# Reviewing a nanobody against a betaproteobacterial ATPase

The target, from an ATPase with chaperone activity in Betaproteobacteria: MSESQSMPVPGSFLALYEHARHGPRVPMREIIERHEFCEDLAGMMREPARALLHEMGITESDVLERCHRGLLDPGSGLSRAEADWVVRRLAELLA

The starting nanobody (VHH): EVQLVESGGGVVQPGGSLRLSCVASRIIVRSHNMAWYRQTPGNQRDWLATIHYDGSLSYADSVKGRFTVSRDNAKNTVYLQMNSLRPEDTALYYCRDLFFDYWGQGTLVTVSS

Structure prediction before any mutation:
């Protein structure tokens, strides 16, 4: 059984759907599910990202760039917009 | 430094099986999305399979039903079980960390009689 976290979908995530000009409207349930997936992914990446920063002598921008390249691959299960959002969210969580 | 080391490649007859291994250092495979790719000369690397941090599995249509991805967290290793191999499966096979875009050096699989 899937549970909503009671957390509202942030405006930054809603904006990904704000200008869907030529297609059917995306149901709010789908937006909620995608947000939960993207938020969970960003959260799971936090500690592995911190480990790279501390152990490997690479910068936060290098870590975020690597995340972006990996998330854009077709095997990631994310759209480009979602990948961009996840990277920005990870940056917030690392701050 | 992060290292991914593939092994288990070799020469096998059509219809045979191989299990590839990818041992990781400096990352914990259980906490990452880990994937397998292959490449033939003159072509781009093709995605084959992903094992996600939450345990879910994804496969490309070309290998679905023949290949199985798995992991052994105690050994920090990801596997690709390849069954019913065909000559077109001949390629260099790569392991990749999808979270941080690290690649192994590859292991060669040759399917020929």
């Amino acid at each position: 059984m899937s549970e909503s976290q009671s957390m509202p979908v942030p405006g930054s995530f809603l904006a990904l759907y704000e200008h869907a000009r030529h297609g059917p409207r995306v149901p709010m349930r789908e937006i909620i599910e995608r947000h939960e997936f993207c938020e969970d992914l960003a959260g799971m990446m936090r500690e592995p990202a911190r480990a790279l920063l501390h152990e490997m002598g690479i910068t936060e921008s290098d870590v975020l760039e690597r995340c972006h390249r990996g998330l854009l691959d077709p095997g990631s299960g994310l759209s480009r917009a979602e990948a961009d959002w996840v990277v920005r969210r990870l940056a917030e969580l690392l701050a | 430094e992060v290292q991914l080391v593939e092994s288990g490649g070799g020469v096998v007859q059509p219809g045979g099986s191989l299990r590839l291994s990818c041992v990781a250092s400096r990352i914990i495979v259980r906490s990452h999305n880990m994937a397998w790719y292959r490449q033939t000369p003159g072509n781009q690397r093709d995605w084959l399979a992903t094992i996600h941090y939450d345990g879910s599995l994804s496969y490309a249509d070309s290998v679905k039903g023949r290949f199985t991805v798995s992991r052994d967290n105690a050994k920090n290793t990801v596997y690709l079980q390849m069954n019913s191999l065909r000559p077109e499966d001949t390629a260099l096979y790569y392991c990749r960390d999808l979270f941080f875009d690290y690649w192994g050096q590859g292991t060669l699989v040759t399917v020929s009689s």

The site is mostly helical, with a hydrophobic patch spanning target Leu41, Met44, Met45, Pro48, Ala49, Leu52, Val63 and Cys67. Nearby lie target Arg66 and Arg69 and the stretch from Gly70 to Ser76, which includes Asp73. Numbering is sequential along each chain and follows no antibody scheme. All structures and binding effects here are computed, and none is measured.

## Round 1

Ser31Thr/Asp101Thr is predicted to diminish binding sharply. CDR3 Asp101 forms a salt bridge with target Arg69 and a backbone hydrogen bond to Arg66, while CDR1 Ser31 only grazes the target. The variant cannot be placed reliably, perhaps because neutral threonine cannot pair with arginine as aspartate does. The starting sequence remains the working design.

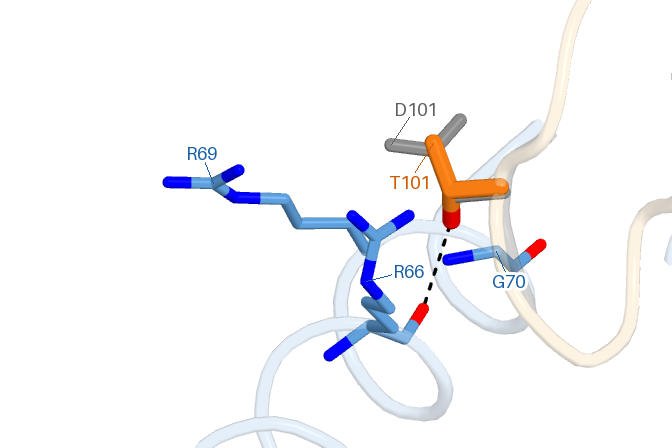
Asp101Thr beside target Arg66, Arg69 and Gly70, with the old side chain gray, the new one orange and target residues blue. Dashes in these pictures mark polar contacts in a single prediction; the text counts only contacts that most of the models share.

## Round 2

Ser31Arg/Phe99Asp is predicted to be tolerated, with no clear change, and is not kept. In CDR3, Phe99 rests on target Leu41 and Met45, whereas aspartate retains only Met45. Binder Arg31 brushes target Glu47 and Pro48. The aromatic ring appears dispensable, unless the arginine offsets its loss.

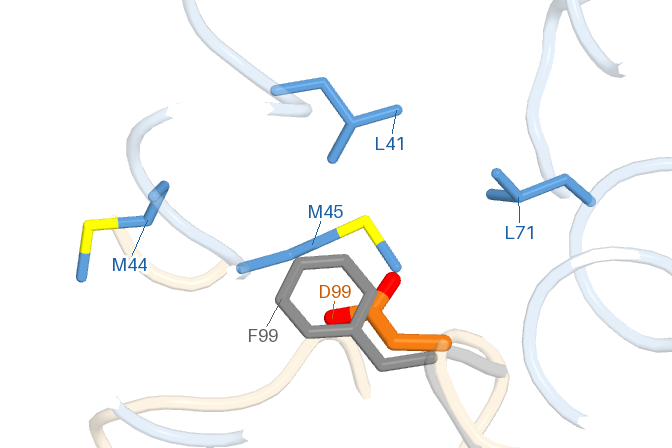
Phe99Asp with target Leu41, Met44, Met45 and Leu71.

## Round 3

Ser31Leu/Asn33Leu, both in CDR1, is predicted to boost binding and becomes the working design. Leu33 meets target Ser76, where asparagine had no stable contact, and CDR3 Leu98 settles against target Gly70. Like serine, Leu31 only skims target Met44 and Pro48. Added nonpolar packing may explain the gain, though neither mutation is isolated.

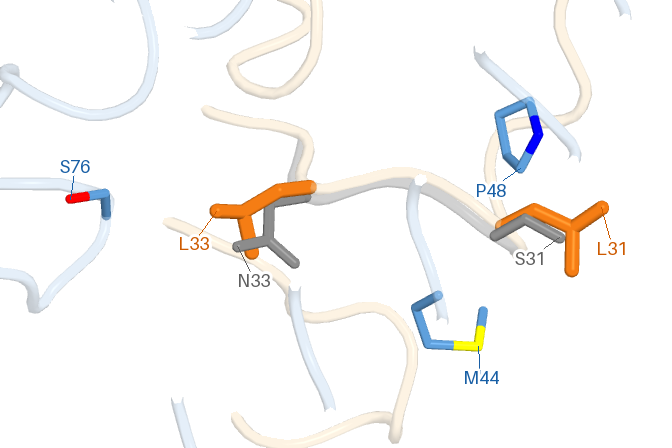
Asn33Leu and Ser31Leu with target Met44, Pro48 and Ser76.

## Round 4

His52Glu/Phe99Ile is computed to be strongly unfavorable. CDR2 His52 lightly touches target Ser76, while glutamate lies against target Phe37, a poor partner for a negative charge. Binder Ile99 keeps target Met45 but loses Leu41, and binder Leu98 leaves target Gly70. A new salt bridge from binder Arg26 to target Glu55 does not rescue the pair.

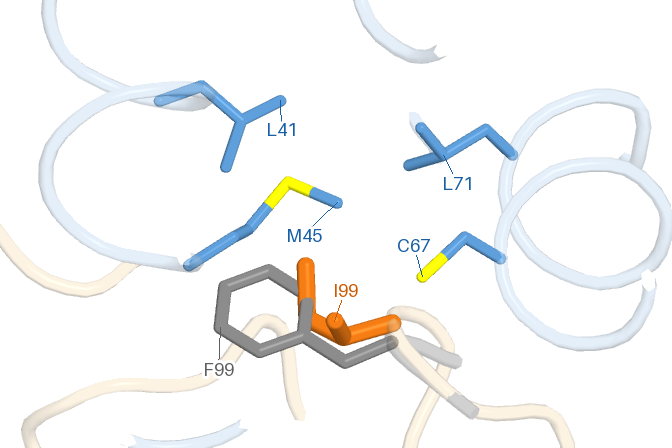
Phe99Ile with target Leu41, Met45, Cys67 and Leu71.

## Round 5

Leu31Tyr/Tyr102Ala is predicted to be very damaging. Binder Tyr31 gains packing on target Met44, but alanine gives up the contact between CDR3 Tyr102 and target Arg66. Binder Phe100 and Asp101 lose their backbone hydrogen bonds to that arginine, and Phe100 leaves target Val63. The ring at 102 may help seat the loop.

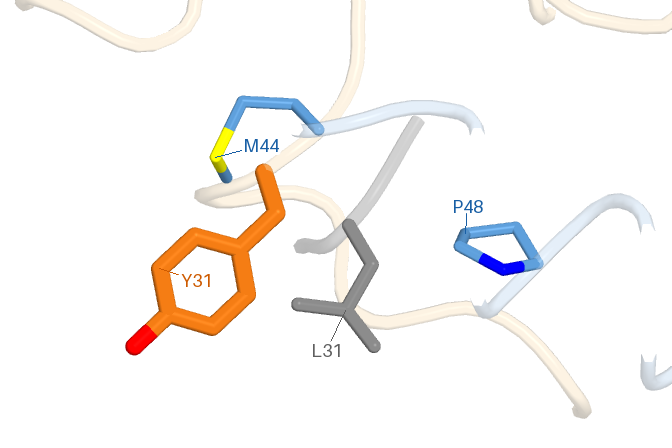
Leu31Tyr with target Met44 and Pro48.

## Round 6

For Leu98Tyr/Phe100Tyr, both in CDR3, the computed effect is highly unfavorable. Leu98 lies on target Gly70, Asp73 and Gly75, and Phe100 nestles among target Pro48, Ala49, Leu52, Val63 and Cys67. The variant has no dependable placement. Crowding at 98 or a hydroxyl in the nonpolar pocket at 100 could be responsible.

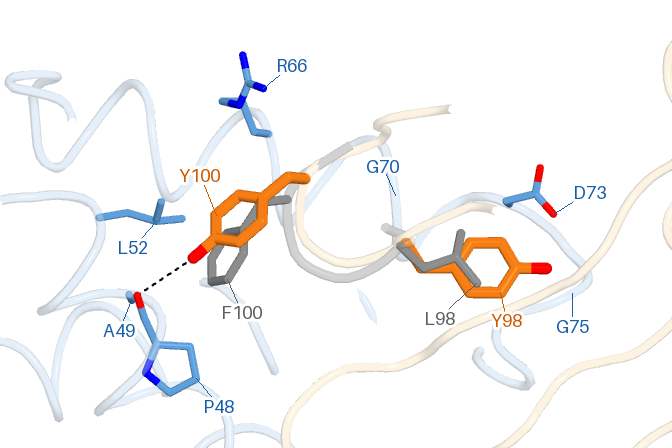
Leu98Tyr and Phe100Tyr with target Pro48, Ala49, Leu52, Arg66, Gly70, Asp73 and Gly75.

## Round 7

Leu33Asn/Phe99Gly is predicted to diminish binding greatly. The restored binder Asn33 loses target Ser76, and Gly99 makes only glancing contacts in place of the ring's packing on target Leu41 and Met45. Binder Leu98 and Phe100 do pick up target Ser76 and Met45, respectively. Glycine may leave CDR3 too flexible, but the reversion could also contribute.

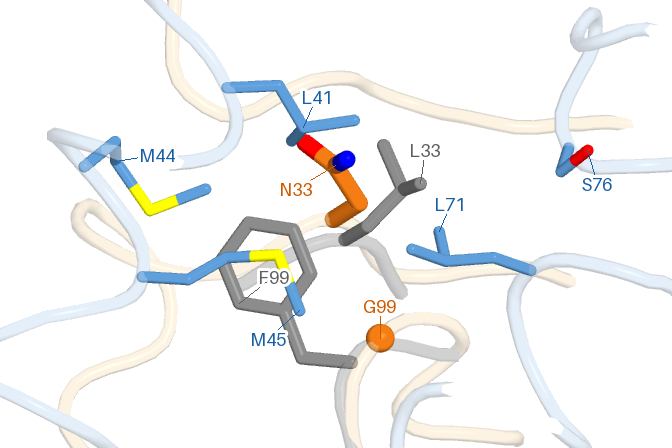
Phe99Gly and Leu33Asn with target Leu41, Met44, Met45, Leu71 and Ser76.

## Round 8

Val29Ile/His52Tyr is predicted to be advantageous, and both mutations are carried forward. Binder Tyr52 rests against target Phe37 and Ser76 and hydrogen bonds to the Ser76 backbone, though binder Leu33 loosens from that serine. CDR1 position 29 has no lasting target contact before or after. Tyrosine, offering both a ring and a hydroxyl, is the likelier contributor.

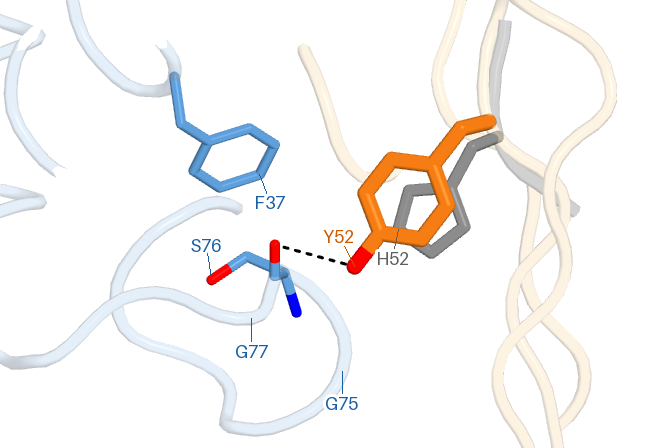
His52Tyr with target Phe37, Gly75, Ser76 and Gly77.

## Round 9

A large loss of binding is predicted for Tyr53Leu/Arg96Gln. CDR2 Tyr53 hydrogen bonds to target Asp40 and covers Leu41 and Met44, while leucine keeps only Met44. In CDR3, Gln96 gives up the arginine's salt bridge to target Asp73 and its hydrogen bond to the Arg69 backbone. Either loss of polar anchoring could matter.

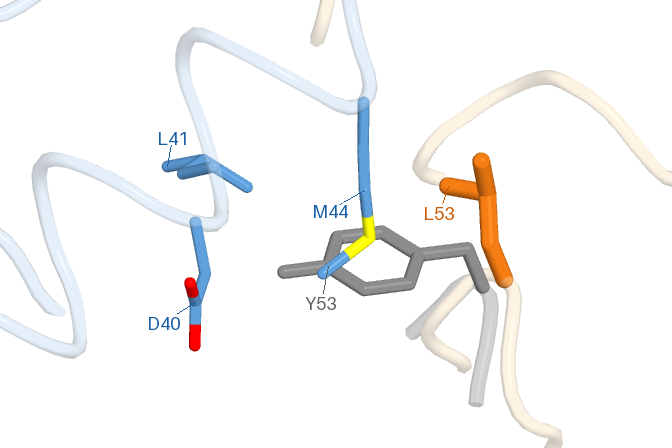
Tyr53Leu with target Asp40, Leu41 and Met44.

## Round 10

Leu31Ser/Leu98Ala is computed to be unfavorable. Binder position 31 contacts the target just as faintly as before. Binder Ala98, however, seems too short to replace leucine across target Gly70, Asp73 and Gly75, and binder Asp101 stops packing against target Arg66. Glycines leave exposed backbone that a larger nonpolar side chain can cover.

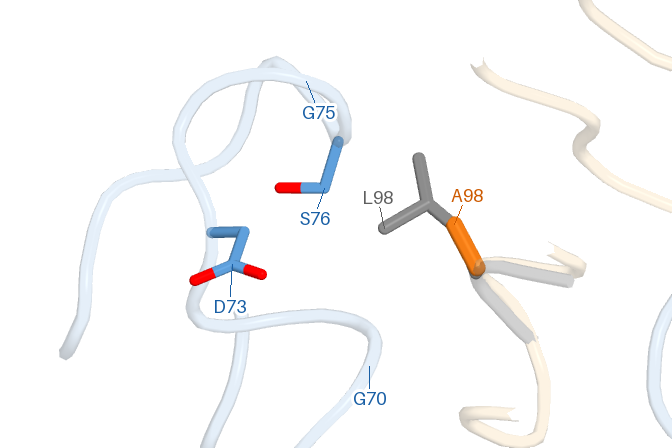
Leu98Ala with target Gly70, Asp73, Gly75 and Ser76.

## Round 11

Thr50Ser/Phe100Ala is predicted to be severely damaging. In CDR2, serine preserves the threonine's hydrogen bond to the backbone of target Gly75. Binder Ala100 keeps target Leu52 and the backbone bond to Arg66, but loses Pro48, Ala49, Val63 and Cys67. The emptied hydrophobic pocket is the more plausible cause.

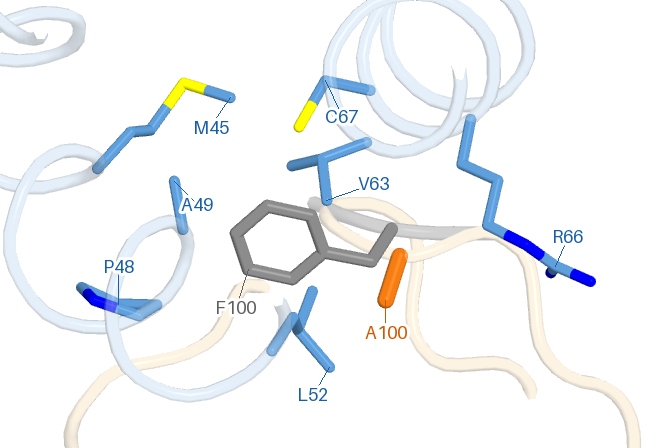
Phe100Ala with target Met45, Pro48, Ala49, Leu52, Val63, Arg66 and Cys67.

## Round 12

With Tyr52Lys/Leu98Asp, predicted binding falls steeply. No trustworthy arrangement emerges, so the new contacts are unknown. Binder Lys52 removes the ring beside target Phe37, and binder Asp98 would bring a negative charge close to target Asp73, where repulsion is plausible.

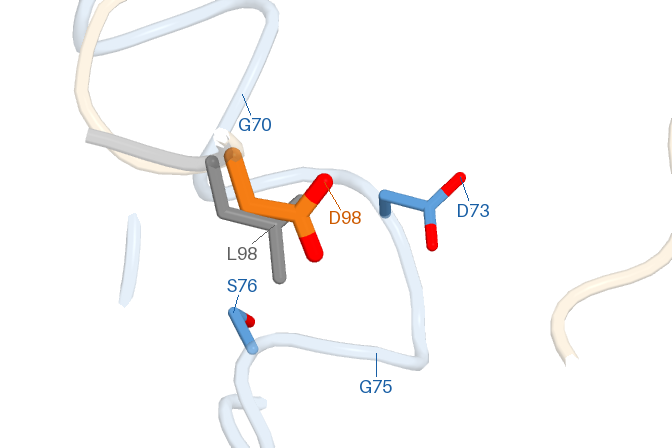
Leu98Asp, with the variant laid onto the earlier design's pose, beside target Gly70, Asp73, Gly75 and Ser76.

## Round 13

Leu33Tyr/Leu98Lys is computed to be very unfavorable, and the binder's position is again uncertain. Lysine might seem a match for target Asp73, but the leucine it replaces also covers target Gly70 and Gly75, where a charge could be costly to bury. Bulkier binder Tyr33, near target Ser76, may share the blame.

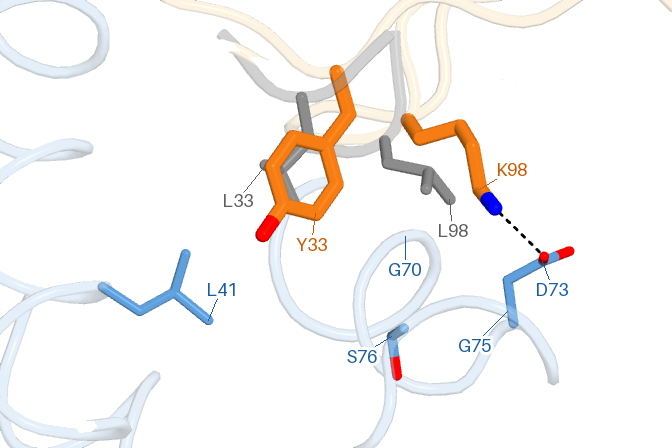
Leu98Lys and Leu33Tyr with target Leu41, Gly70, Asp73, Gly75 and Ser76.

## Round 14

Asp54Thr/Phe99Ser is predicted to boost binding and gives the new working design. CDR2 position 54 makes no persistent target contact either way. Binder Ser99 surrenders the ring's packing, yet Phe100 now reaches target Met45, Leu98 reaches target Ser76, and Leu31 firms up on target Pro48. A small residue may let its neighbors settle. However, glycine produced similar CDR3 contacts in a poorly performing pair, so these contacts alone do not explain the gain.

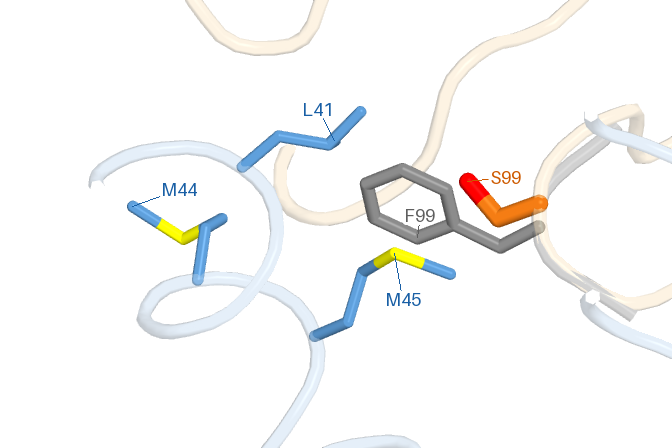
Phe99Ser with target Leu41, Met44 and Met45.

## Round 15

Thr50Val/Phe100Asp is predicted to diminish binding drastically. The nanobody adopts a different pose, with its Asp100 against target Ser79, Arg80 and Ala81 and its Val50 on target Pro24. Aspartate is ill suited to the hydrophobic pocket, and valine has no hydroxyl for the target Gly75 backbone. Either could drive the move.

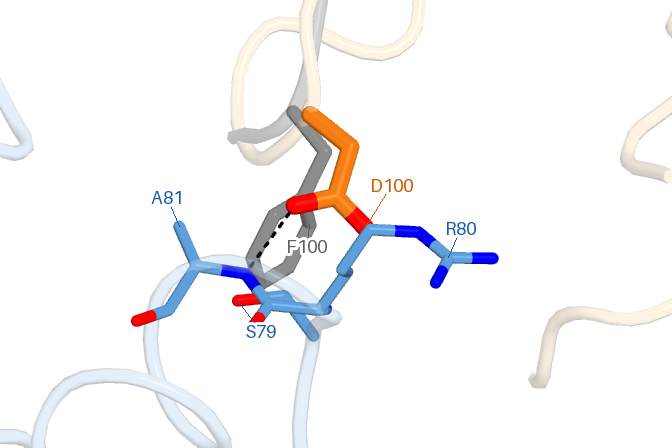
Phe100Asp, with the old binder laid onto the new pose, beside target Ser79, Arg80 and Ala81.

## Round 16

Tyr53Lys/Ser99Pro is predicted to be highly damaging. Binder Tyr53 now covers target Leu41 and Met44 and hydrogen bonds to the Leu41 backbone, whereas lysine retains only Met44. Binder Pro99 gains target Met45, but Leu98 and Asp101 lose packing on target Asp73 and Arg69, respectively. Proline's rigid backbone may distort CDR3.

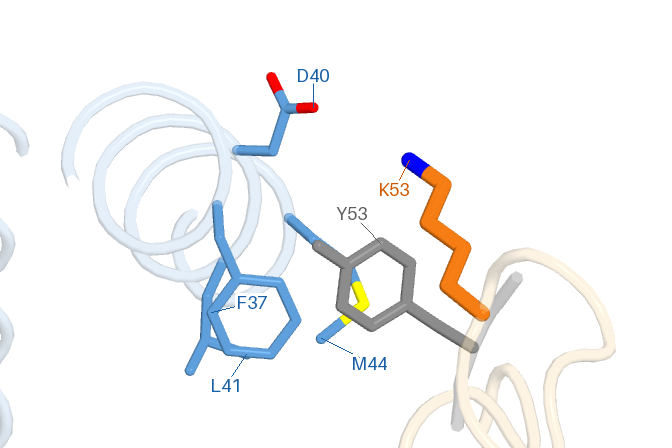
Tyr53Lys with target Phe37, Asp40, Leu41 and Met44.

## Round 17

The pair Tyr53Phe/Tyr102Gln is computed to be unfavorable. Binder Phe53 packs against target Asp40, Leu41 and Met44 but lacks the hydrogen bond. Binder Gln102 loses target Leu52 and only brushes Arg66. As with alanine at 102, the backbone bonds from binder Phe100 and Asp101 to target Arg66 vanish, reinforcing the idea that Tyr102 supports them.

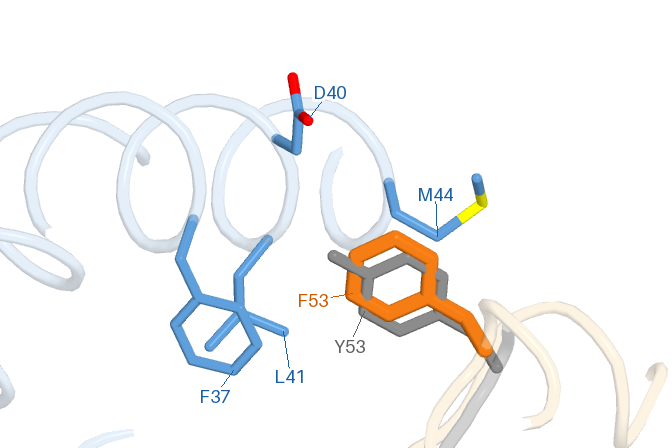
Tyr53Phe with target Phe37, Asp40, Leu41 and Met44.

## Round 18

Leu31Met/Leu98His is predicted to diminish binding. Binder Met31 adds target Glu47 to its contacts, and His98 hydrogen bonds to the target Gly70 backbone while staying on Asp73, Gly75 and Ser76. Packing on target Asp73 passes from framework Tyr37 to binder Arg96. The contacts offer no clear explanation for the decline.

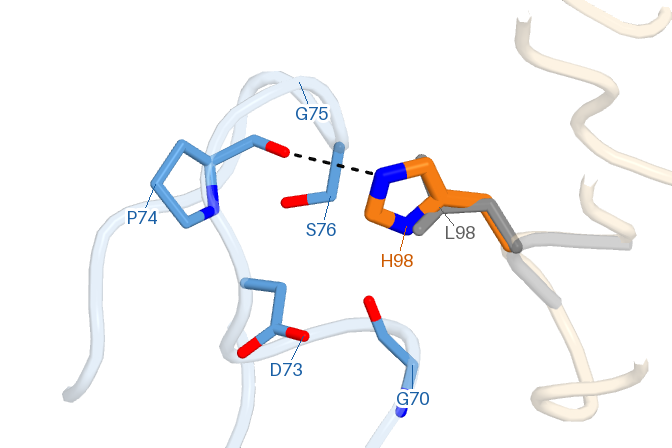
Leu98His with target Gly70, Asp73, Pro74, Gly75 and Ser76.

## Round 19

For Leu31Met/Phe100His, the predicted damage is large, and no reliable complex is obtained. Histidine keeps a ring at binder position 100, but a smaller, more polar one, probably a poor match for target Met45, Leu52 and Val63. Binder Met31 still allowed a defined complex in the previous round, which points toward the histidine.

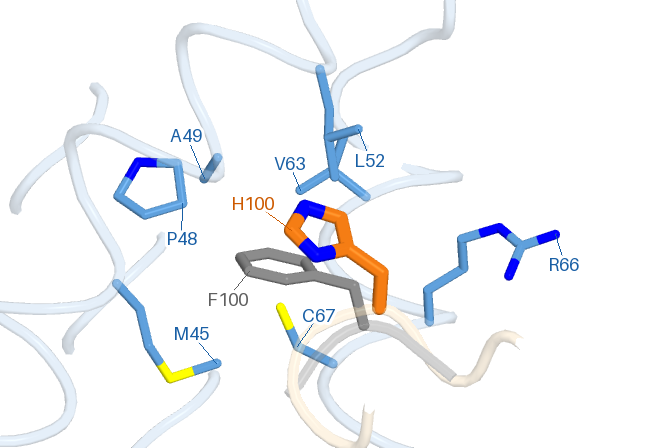
Phe100His, with the variant laid onto the earlier design's pose, beside target Met45, Pro48, Ala49, Leu52, Val63, Arg66 and Cys67.

## The resulting design

The best design comes from round 14: EVQLVESGGGVVQPGGSLRLSCVASRIIIRLHLMAWYRQTPGNQRDWLATIYYTGSLSYADSVKGRFTVSRDNAKNTVYLQMNSLRPEDTALYYCRDLSFDYWGQGTLVTVSS

It carries Val29Ile/Ser31Leu/Asn33Leu/His52Tyr/Asp54Thr/Phe99Ser. Its interface is modelled with confidence, and its predicted binding is far better than that of the starting nanobody.

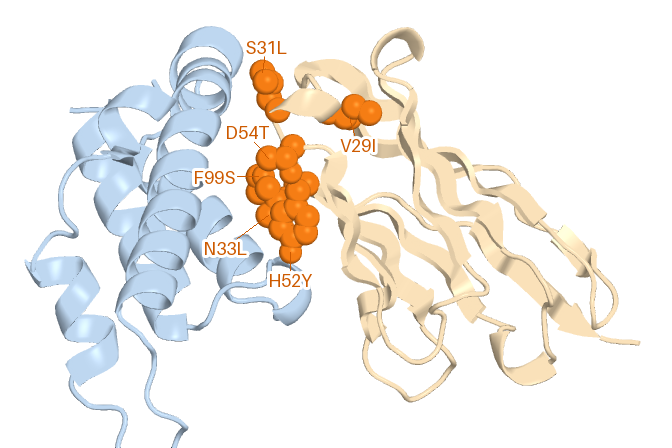
The whole final complex, with the target pale blue, the binder pale orange and side chains that differ from the start as orange spheres.

## What this target wants

The predictions favor a CDR3 built around Phe100, which fills the pocket of target Met45, Pro48, Ala49, Leu52, Val63 and Cys67. Binder Leu98 covers the target's Gly70 to Ser76 stretch, and Tyr102 lies against target Leu52 and Arg66. Complementary charges flank them, with binder Arg96 facing target Asp73 and binder Asp101 facing target Arg69. Position 99 can be small, with serine in the best design.

In CDR2, the predictions favor side chains that hydrogen bond to the target backbone: Thr50 to Gly75, Tyr52 to Ser76 and Tyr53 to Leu41. The two rings also cover target Phe37, Leu41 and Met44. CDR1 Leu31 and Leu33 add nonpolar contacts at the edges, while framework Tyr37 and Trp47 meet target Asp73 and Gly75.

The changes to avoid are smaller or more polar residues at binder position 100, charges at 52 or 98, loss of tyrosine at 53 or 102, and neutralizing 96 or 101. Glycine, proline and isoleucine at 99 also warrant caution. Because every round changes two residues, these preferences for individual positions remain inferences.